The binder covered a largely helical face of its target, a Cro/C1-type helix-turn-helix domain protein from an unclassified Caudoviricetes phage. The middle of this surface was hydrophobic, made of phenylalanine, methionine and alanine side chains, and its rim was rich in glutamates.

The target sequence, possibly one domain of the full protein: MKSNKMNIPVSINVCCAKHGKSKKEFAEFLGIKSQTLSNWLGGRTKPNIFQLEMMAAFFEMTIDEFIKIGA

The starting binder, an antibody Fv: VH: EVQLVESGGGLIQPGGSLRLSCAASGFTFETVLMSWVRQAPGKGLEWVSVIYSEVLIIYADSVKGRFTISRDNSKNTLYLQMSSLRAEDTAVYYCARRTAKGLLYWGQGTMVTVSS VL: DIQMTQSPFTLSASVGDRVTITCRASQSVSSLLNWYQQKPGKAPKLLIYAISKLQSGVPSRFSGSESGTDFTLTISSLQPEDFATYYCQQYYGGILTFGQGTKVEIK

Structure prediction before any mutation:
Amino acid sequence: MKSNKMNIPVSINVCCAKHGKSKKEFAEFLGIKSQTLSNWLGGRTKPNIFQLEMMAAFFEMTIDEFIKIGA
Amino acid sequence: EVQLVESGGGLIQPGGSLRLSCAASGFTFETVLMSWVRQAPGKGLEWVSVIYSEVLIIYADSVKGRFTISRDNSKNTLYLQMSSLRAEDTAVYYCARRTAKGLLYWGQGTMVTVSS
Amino acid sequence: DIQMTQSPFTLSASVGDRVTITCRASQSVSSLLNWYQQKPGKAPKLLIYAISKLQSGVPSRFSGSESGTDFTLTISSLQPEDFATYYCQQYYGGILTFGQGTKVEIK
Repeated sequence: MKSNKMNIPVSINVCCAKHGKSKKEFAEFLGIKSQTLSNWLGGRTKPNIFQLEMMAAFFEMTIDEFIKIGA
Repeated sequence: EVQLVESGGGLIQPGGSLRLSCAASGFTFETVLMSWVRQAPGKGLEWVSVIYSEVLIIYADSVKGRFTISRDNSKNTLYLQMSSLRAEDTAVYYCARRTAKGLLYWGQGTMVTVSS
Repeated sequence: DIQMTQSPFTLSASVGDRVTITCRASQSVSSLLNWYQQKPGKAPKLLIYAISKLQSGVPSRFSGSESGTDFTLTISSLQPEDFATYYCQQYYGGILTFGQGTKVEIK
């Protein structure tokens, strides 16, 4: 069964791997602490819309394209 | 081929306003974080502002409240509306495209001179 | 909050010299540290990104390294076309910060 839910942790992991970017580089670009990123990846907290825009900008795609990667 | 062409520079009196444009071609404009960087004569590089979308806009403290960055994705054009101009705003203004590596693509710059 | 202090301001050298330029960050959040070259009347050119990675087309005589909060650009054997001004630059939280620049001049 195919899920229609977005999965931001998967989008982050896949895009970092595809673009050869470390989690440290990603966090620095967003201006966040490593614990904040860990909480997102573990599903404990969710990024806000500004932070999602920063993620899409970092990987040079639209926010829709970024979200679809994890879906 | 990626091209960025700035225009709109000129001589203006203190307190005046000026709008810079940057025409972009050779890439998908709407997915790219665009920046303005300036350089006063004989001085170093100073970042001015960045835009991705209406949500993601950031300004340097030196220009906050006086400059407005915008983009028109249908025209592949970046803008910088400058107001309340001061002598210290005198500089060559570059538009630059951010890539995953950094500011890889730069325009030729447009000169803004703020003088009586 | 992040400041980049670049040294020296001016450096005089001869063709063939090993040249070292240093950039010091006020904090160790500098994985996205870049180096640019700028010649008079021209826009800056990206040389090195992510501390030590060479941009395509940049000669291998250029290298970048880090030790703590110190970042170094090295030109192993200076060539005539390398006389220029060099800038370090950092990203953090979408904000770009440039060093003051180092002008490399012919001796």

The structures and outcomes here are all predictions, with no measurement of affinity behind them. Heavy-chain and light-chain residues carry the prefixes H: and L:, numbered sequentially along each chain, and residues without a prefix belong to the target.

At the start, the heavy chain lay across the helical stretch from Phe50 to Phe58 and the loop holding Glu60 and Met61. The light chain met Glu25, Glu28 and Gly31, and both chains reached Phe29. Each mutant was made from, and compared with, the best design so far, called the reference.

H:S53R, in CDR-H2, came out far behind in the prediction. The serine had formed a hydrogen bond with Glu53. The arginine reached Glu60 instead and made a salt bridge, and the whole binder settled in a different pose. A positive charge might seem a natural match for an acidic rim, but this long side chain apparently could not be accommodated in the original arrangement.

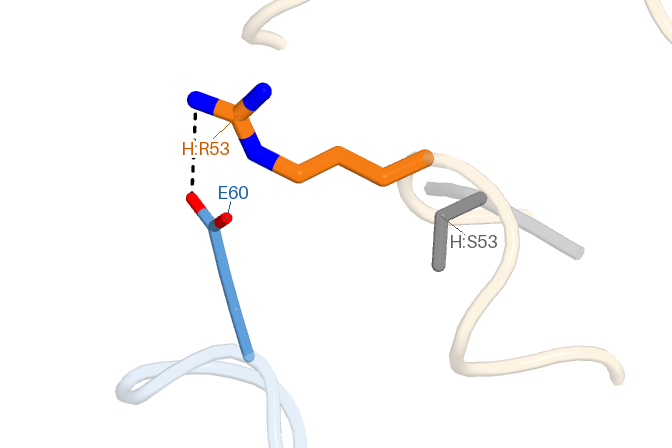
H:S53R near Glu60, with the old binder laid onto the new pose; in the close-ups the old side chain is gray, the new one orange and the target's residues blue. Throughout, dashed lines are the polar contacts of just the one model drawn; a bond that most other predictions lack is treated as absent in the text.

The mutant H:T31I + H:Y52G + H:V55I was less likely to bind, by the model. H:Tyr52 had rested against Glu53, Ala56 and Ala57 and hydrogen-bonded to the backbone of Met61, whereas glycine only grazed Glu53. H:Ile31 gave up the threonine's contact with Met61, and H:Ile55 lay against Ile49 and Phe50 in place of Phe50 and Glu53. The salt bridge from H:Arg97 to Glu60 also disappeared, although H:Ser53 gained a backbone hydrogen bond to Glu53. Removing the ring was a plausible cause, but the mutations were not separated.

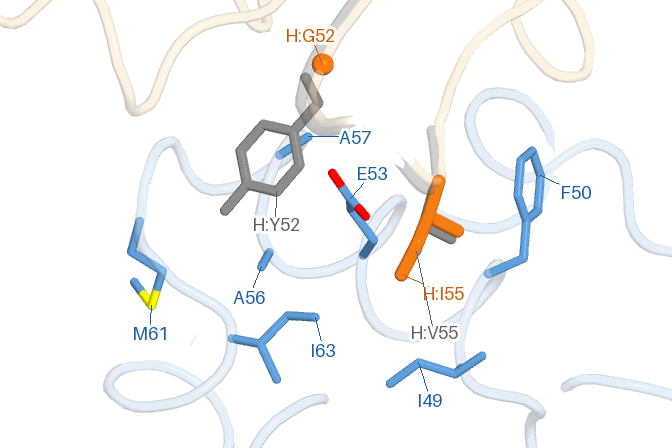
H:Y52G and H:V55I, with target residues including Ile49, Phe50, Glu53, Ala56, Ala57 and Met61.

With H:R98D, in CDR-H3, the prediction stayed about level, and the arginine was retained. It had leaned on Phe29 and Phe58 and hydrogen-bonded to the Phe58 backbone, while the aspartate only brushed Glu60. Since even a charge reversal made little difference, those contacts probably contributed less than the structure suggested.

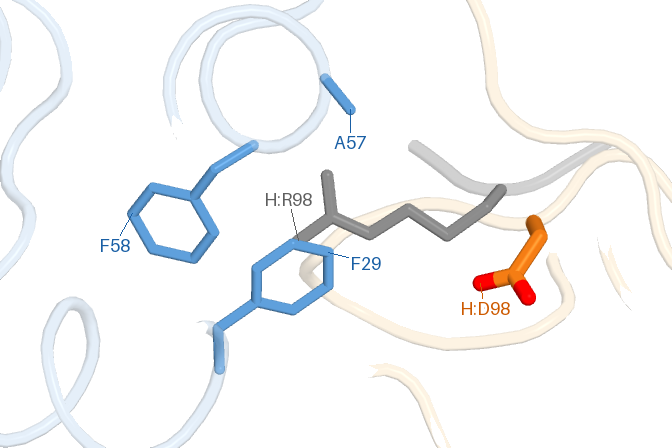
H:R98D, with Phe29, Ala57 and Phe58.

H:L33V left the binder much less likely to bind, by the model. This CDR-H1 leucine had spanned Phe29 and Ala57 in the hydrophobic centre, and valine, one carbon shorter, reached only Ala57. H:Tyr52 picked up Phe29 but lost its packing against Glu53 and Ala56, and H:Thr31 let go of Met61. The leucine's length seemed to matter both for filling the centre and for keeping its neighbours in place.

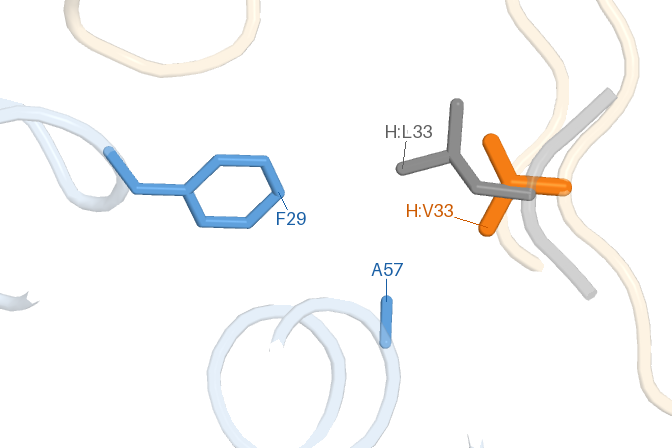
H:L33V, with Phe29 and Ala57.

H:K101N came out ahead in the prediction and became the reference. The CDR-H3 lysine had made no lasting contact with the target, whereas the asparagine formed a hydrogen bond with Lys21. A neutral amide can accept a hydrogen bond from a lysine, and the mutation may also have relieved repulsion between positive charges.

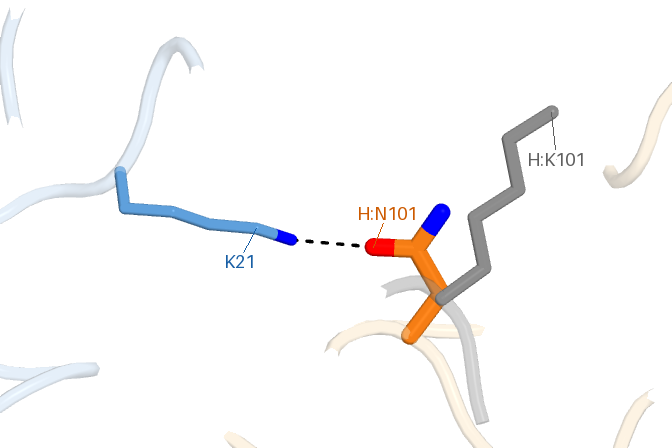
H:K101N, with Lys21.

Against this new reference, H:Y52M fell behind in the prediction. Methionine kept the contact with Ala57 but lost those with Glu53 and Ala56, along with the hydrogen bond to the Met61 backbone. Hydrophobic bulk alone appeared insufficient here, perhaps because a flexible chain offered neither a flat face nor a hydrogen-bond donor.

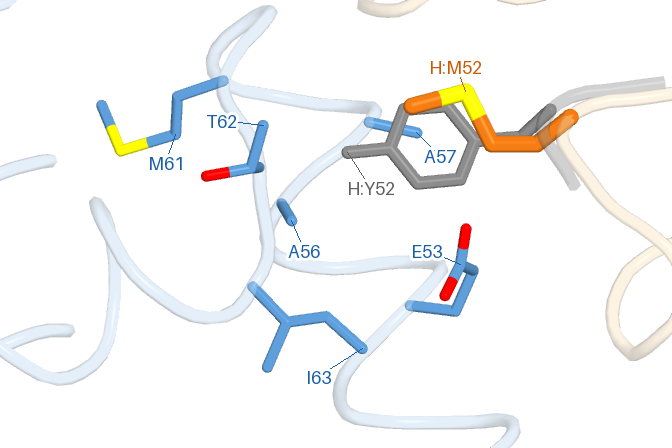
H:Y52M, with target residues including Glu53, Ala56, Ala57 and Met61.

By the model, H:L56Y made binding less likely. The CDR-H2 leucine had nestled among Phe50, Glu53 and Met54, while the tyrosine lay against Met54 and Ala57. H:Val32 gained contact with Glu60 and L:Tyr91 with Phe29, but L:Gly94 lost its backbone hydrogen bond to Phe29. The larger, rigid ring probably fitted this patch less well than a branched aliphatic side chain.

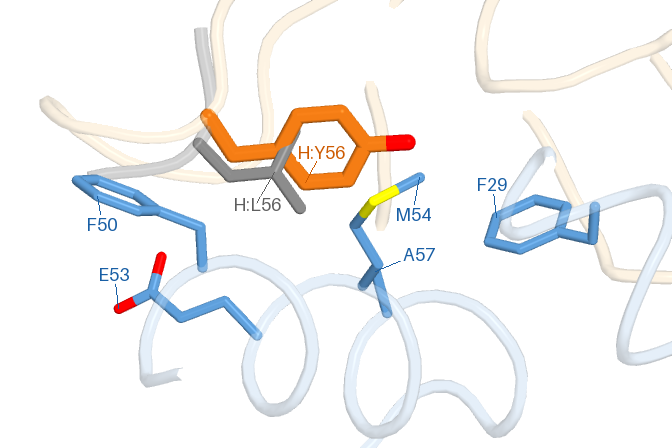
H:L56Y, with Phe29, Phe50, Glu53, Met54 and Ala57.

The combination H:R97Y + L:S31T finished far behind in the prediction. Tyrosine could not replace the salt bridge between H:Arg97 and Glu60 and found no stable partner. In CDR-L1, the serine had touched Lys24 and Glu25 and made a backbone hydrogen bond to Glu28, whereas the threonine merely skimmed Phe29. The pose changed as well, and either mutation could have been responsible.

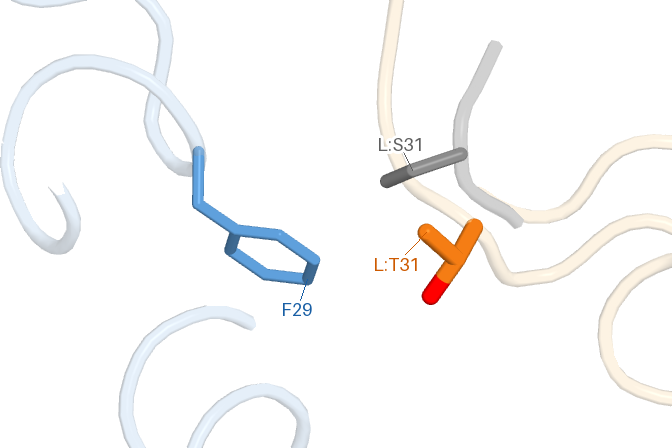
L:S31T near Phe29, with the old binder laid onto the new pose.

L:Y91Q, in CDR-L3, was more likely to bind, by the model, and was carried forward. In the reference the tyrosine had only grazed Glu28, and the glutamine was similarly marginal, near Glu28 and Phe29. Elsewhere, H:Val32 gained contact with Glu60 and H:Tyr52 lost contact with Ala56. These small shifts did not explain the gain.

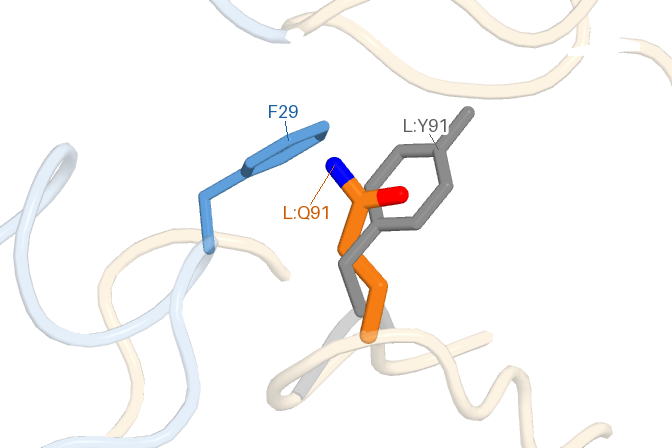
L:Y91Q, with Phe29.

For H:R97L + L:S31A + L:G93A, the model made binding far less likely. Neither H:Leu97 nor L:Ala31 held on to the target, so the Glu60 salt bridge and the contacts with Lys24, Glu25 and Glu28 were gone. L:Gly93 had made backbone-to-backbone hydrogen bonds with Glu28 and Phe29, but the alanine sat loosely near Asn48 and Met54. H:Arg98 also left Phe29. Replacing H:Arg97 and L:Ser31 together had again accompanied a large predicted loss, suggesting that at least one of them mattered.

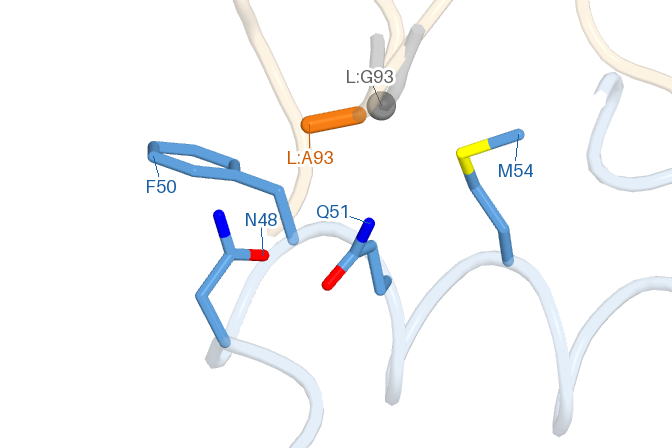
L:G93A, with Asn48, Phe50, Gln51 and Met54, and the old binder laid onto the new pose.

H:L56Y + H:T99S + L:S30T trailed the reference in the prediction. This time H:Tyr56 touched Phe50 and Met54, but it again lacked the leucine's contact with Glu53. H:Ser99 and L:Thr30 stayed at the fringe of the interface, like the residues they replaced, and H:Arg98 lost contact with Phe29. The result agreed with that of H:L56Y alone, making the tyrosine the likeliest cause.

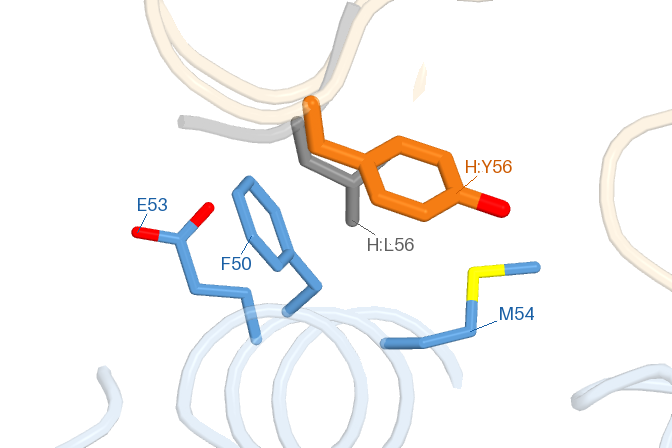
H:L56Y, with Phe50, Glu53 and Met54.

The prediction put H:E30R + H:Y52H + L:G93Q ahead, and this mutant became the reference. H:Glu30 had had no regular partner, while the arginine made a salt bridge with Glu65. H:His52 preserved the tyrosine's packing and its hydrogen bond to the Met61 backbone, and added both a contact with Ala56 and a hydrogen bond to Glu53. Unlike glycine or methionine, histidine supplied a flat ring able to donate hydrogen bonds.

In the light chain, L:Gln93 exchanged the glycine's backbone bonds to Glu28 and Phe29 for contact with Gly31 and a hydrogen bond to its backbone. H:Asn101 lost its bond to Lys21, H:Arg98 its contact with Phe29, and L:Ser31 its contact with Glu25. Each mutation brought a new interaction, so the credit could not be assigned to any one.

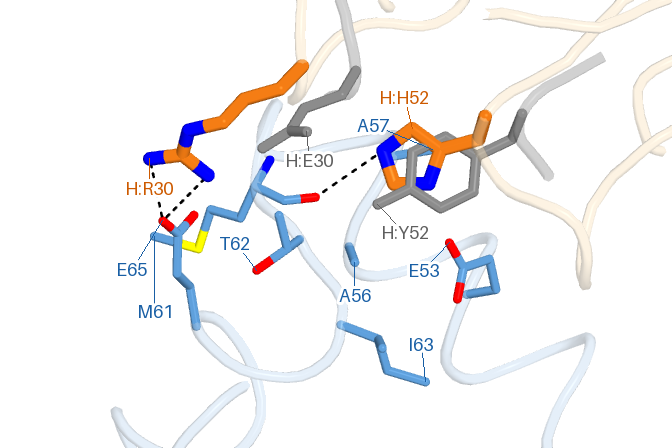
H:Y52H and H:E30R, with target residues including Glu53, Ala56, Ala57, Met61 and Glu65.

Binding was much less likely, by the model, for H:S53D + L:L32K. The aspartate replaced the serine's hydrogen bond to Glu53 with a negative charge close to that same carboxylate. L:Lys32 lay against Glu28 as the leucine had, without forming a salt bridge. L:Gln91 gained a hydrogen bond to the Phe29 backbone, and H:Val55 lost contact with Ile49. Repulsion at Glu53 was the most evident explanation, though the lysine may have contributed.

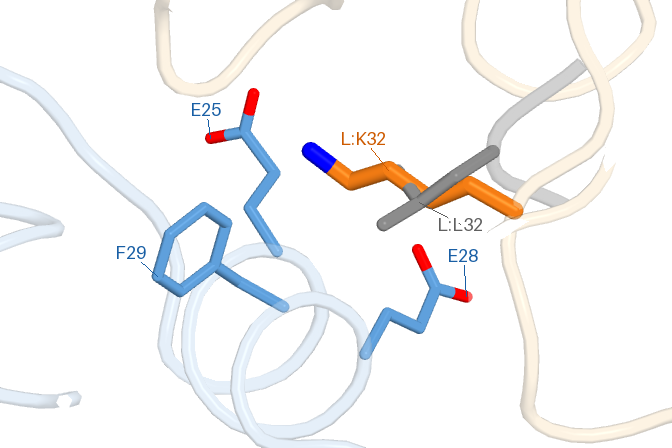
L:L32K, with Glu25, Glu28 and Phe29.

H:S53P + H:T99I + L:G94S ended a long way behind in the prediction. Proline, with neither a hydroxyl nor a backbone NH, could not keep the serine's bond to Glu53. H:Ile99 and L:Ser94 remained marginal, near Glu60 and Met54 respectively. H:Glu54 gained a backbone hydrogen bond to Glu53 and contact with Thr62, but brought its own negative charge close to Glu53. Meanwhile H:His52 lost its bond to Glu53, H:Leu33 left Phe29 and H:Thr31 left Glu60. The proline may have distorted CDR-H2, although its effect was not isolated.

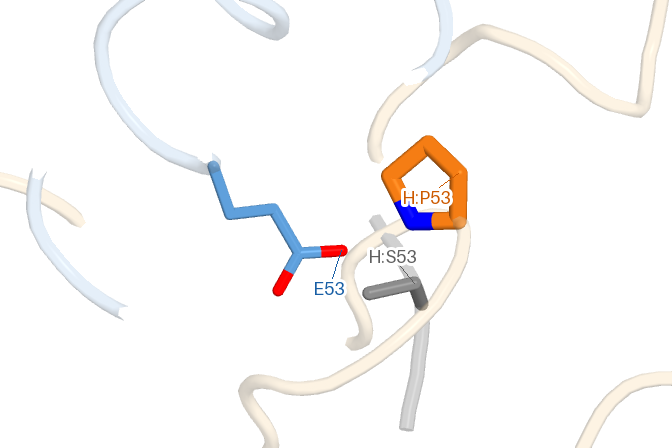
H:S53P, with Glu53.

H:R98L + L:G94L came out ahead in the prediction and was kept. H:Leu98, like the arginine in the reference, only brushed Glu60. L:Gly94 had scarcely reached Met54, whereas the leucine settled against both Phe29 and Met54. New contacts joined H:Ala100 to Phe29, L:Ser30 to Glu28 and L:Tyr92 to Gly31, while H:Thr31 lost its packing against Glu60 and L:Leu32 against Glu28. Fuller coverage of the hydrophobic centre by L:Leu94 was a reasonable explanation, but that mutation was never tested alone.

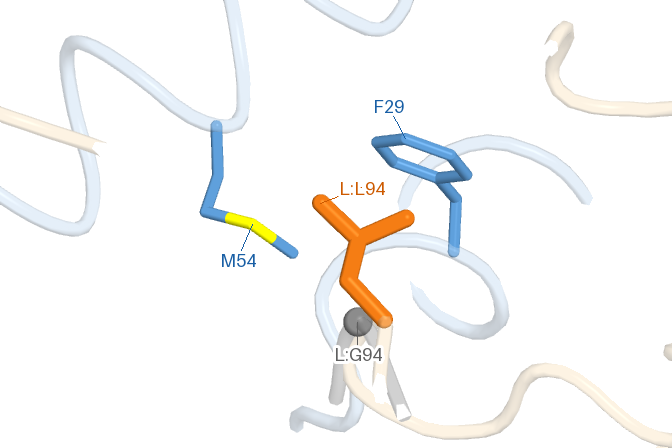
L:G94L, with Phe29 and Met54.

This last mutant was the best design overall, carrying H:E30R + H:Y52H + H:R98L + H:K101N + L:Y91Q + L:G93Q + L:G94L. By the model it was far more likely to bind than the starting antibody, and its interface was predicted with confidence.

The final sequence: VH: EVQLVESGGGLIQPGGSLRLSCAASGFTFRTVLMSWVRQAPGKGLEWVSVIHSEVLIIYADSVKGRFTISRDNSKNTLYLQMSSLRAEDTAVYYCARLTANGLLYWGQGTMVTVSS VL: DIQMTQSPFTLSASVGDRVTITCRASQSVSSLLNWYQQKPGKAPKLLIYAISKLQSGVPSRFSGSESGTDFTLTISSLQPEDFATYYCQQQYQLILTFGQGTKVEIK

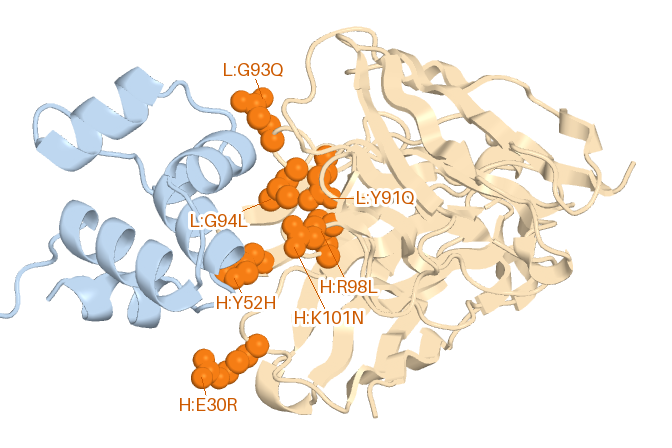
The whole final complex, with the target pale blue, the binder pale orange and the side chains that differ from the start shown as orange spheres.

Taken together, the predictions favored aliphatic side chains of the right size over the hydrophobic centre: H:Leu33 across Phe29 and Ala57, H:Leu56 against Phe50 and Met54, and probably L:Leu94 between Phe29 and Met54. At heavy position 52 they favored a ring able to hydrogen-bond to the Met61 backbone, and beside it H:Ser53, a small donor for Glu53. Around the rim, the favored design paired H:Arg97 with Glu60, H:Arg30 with Glu65, L:Ser31 with Glu28 and L:Gln93 with Gly31, although none of these was tested singly. Asparagine was preferred to lysine at heavy position 101 and glutamine to tyrosine at light position 91, while heavy position 98 was tolerant.

The changes to avoid, according to the predictions, were shortening H:Leu33, putting tyrosine in place of H:Leu56, removing the ring at heavy position 52, and replacing H:Arg97 and L:Ser31 together. Every mutant that altered H:Ser53 fell far behind, including the one with arginine, so even on this acidic rim a positive charge seemed useful only where it fitted the pose.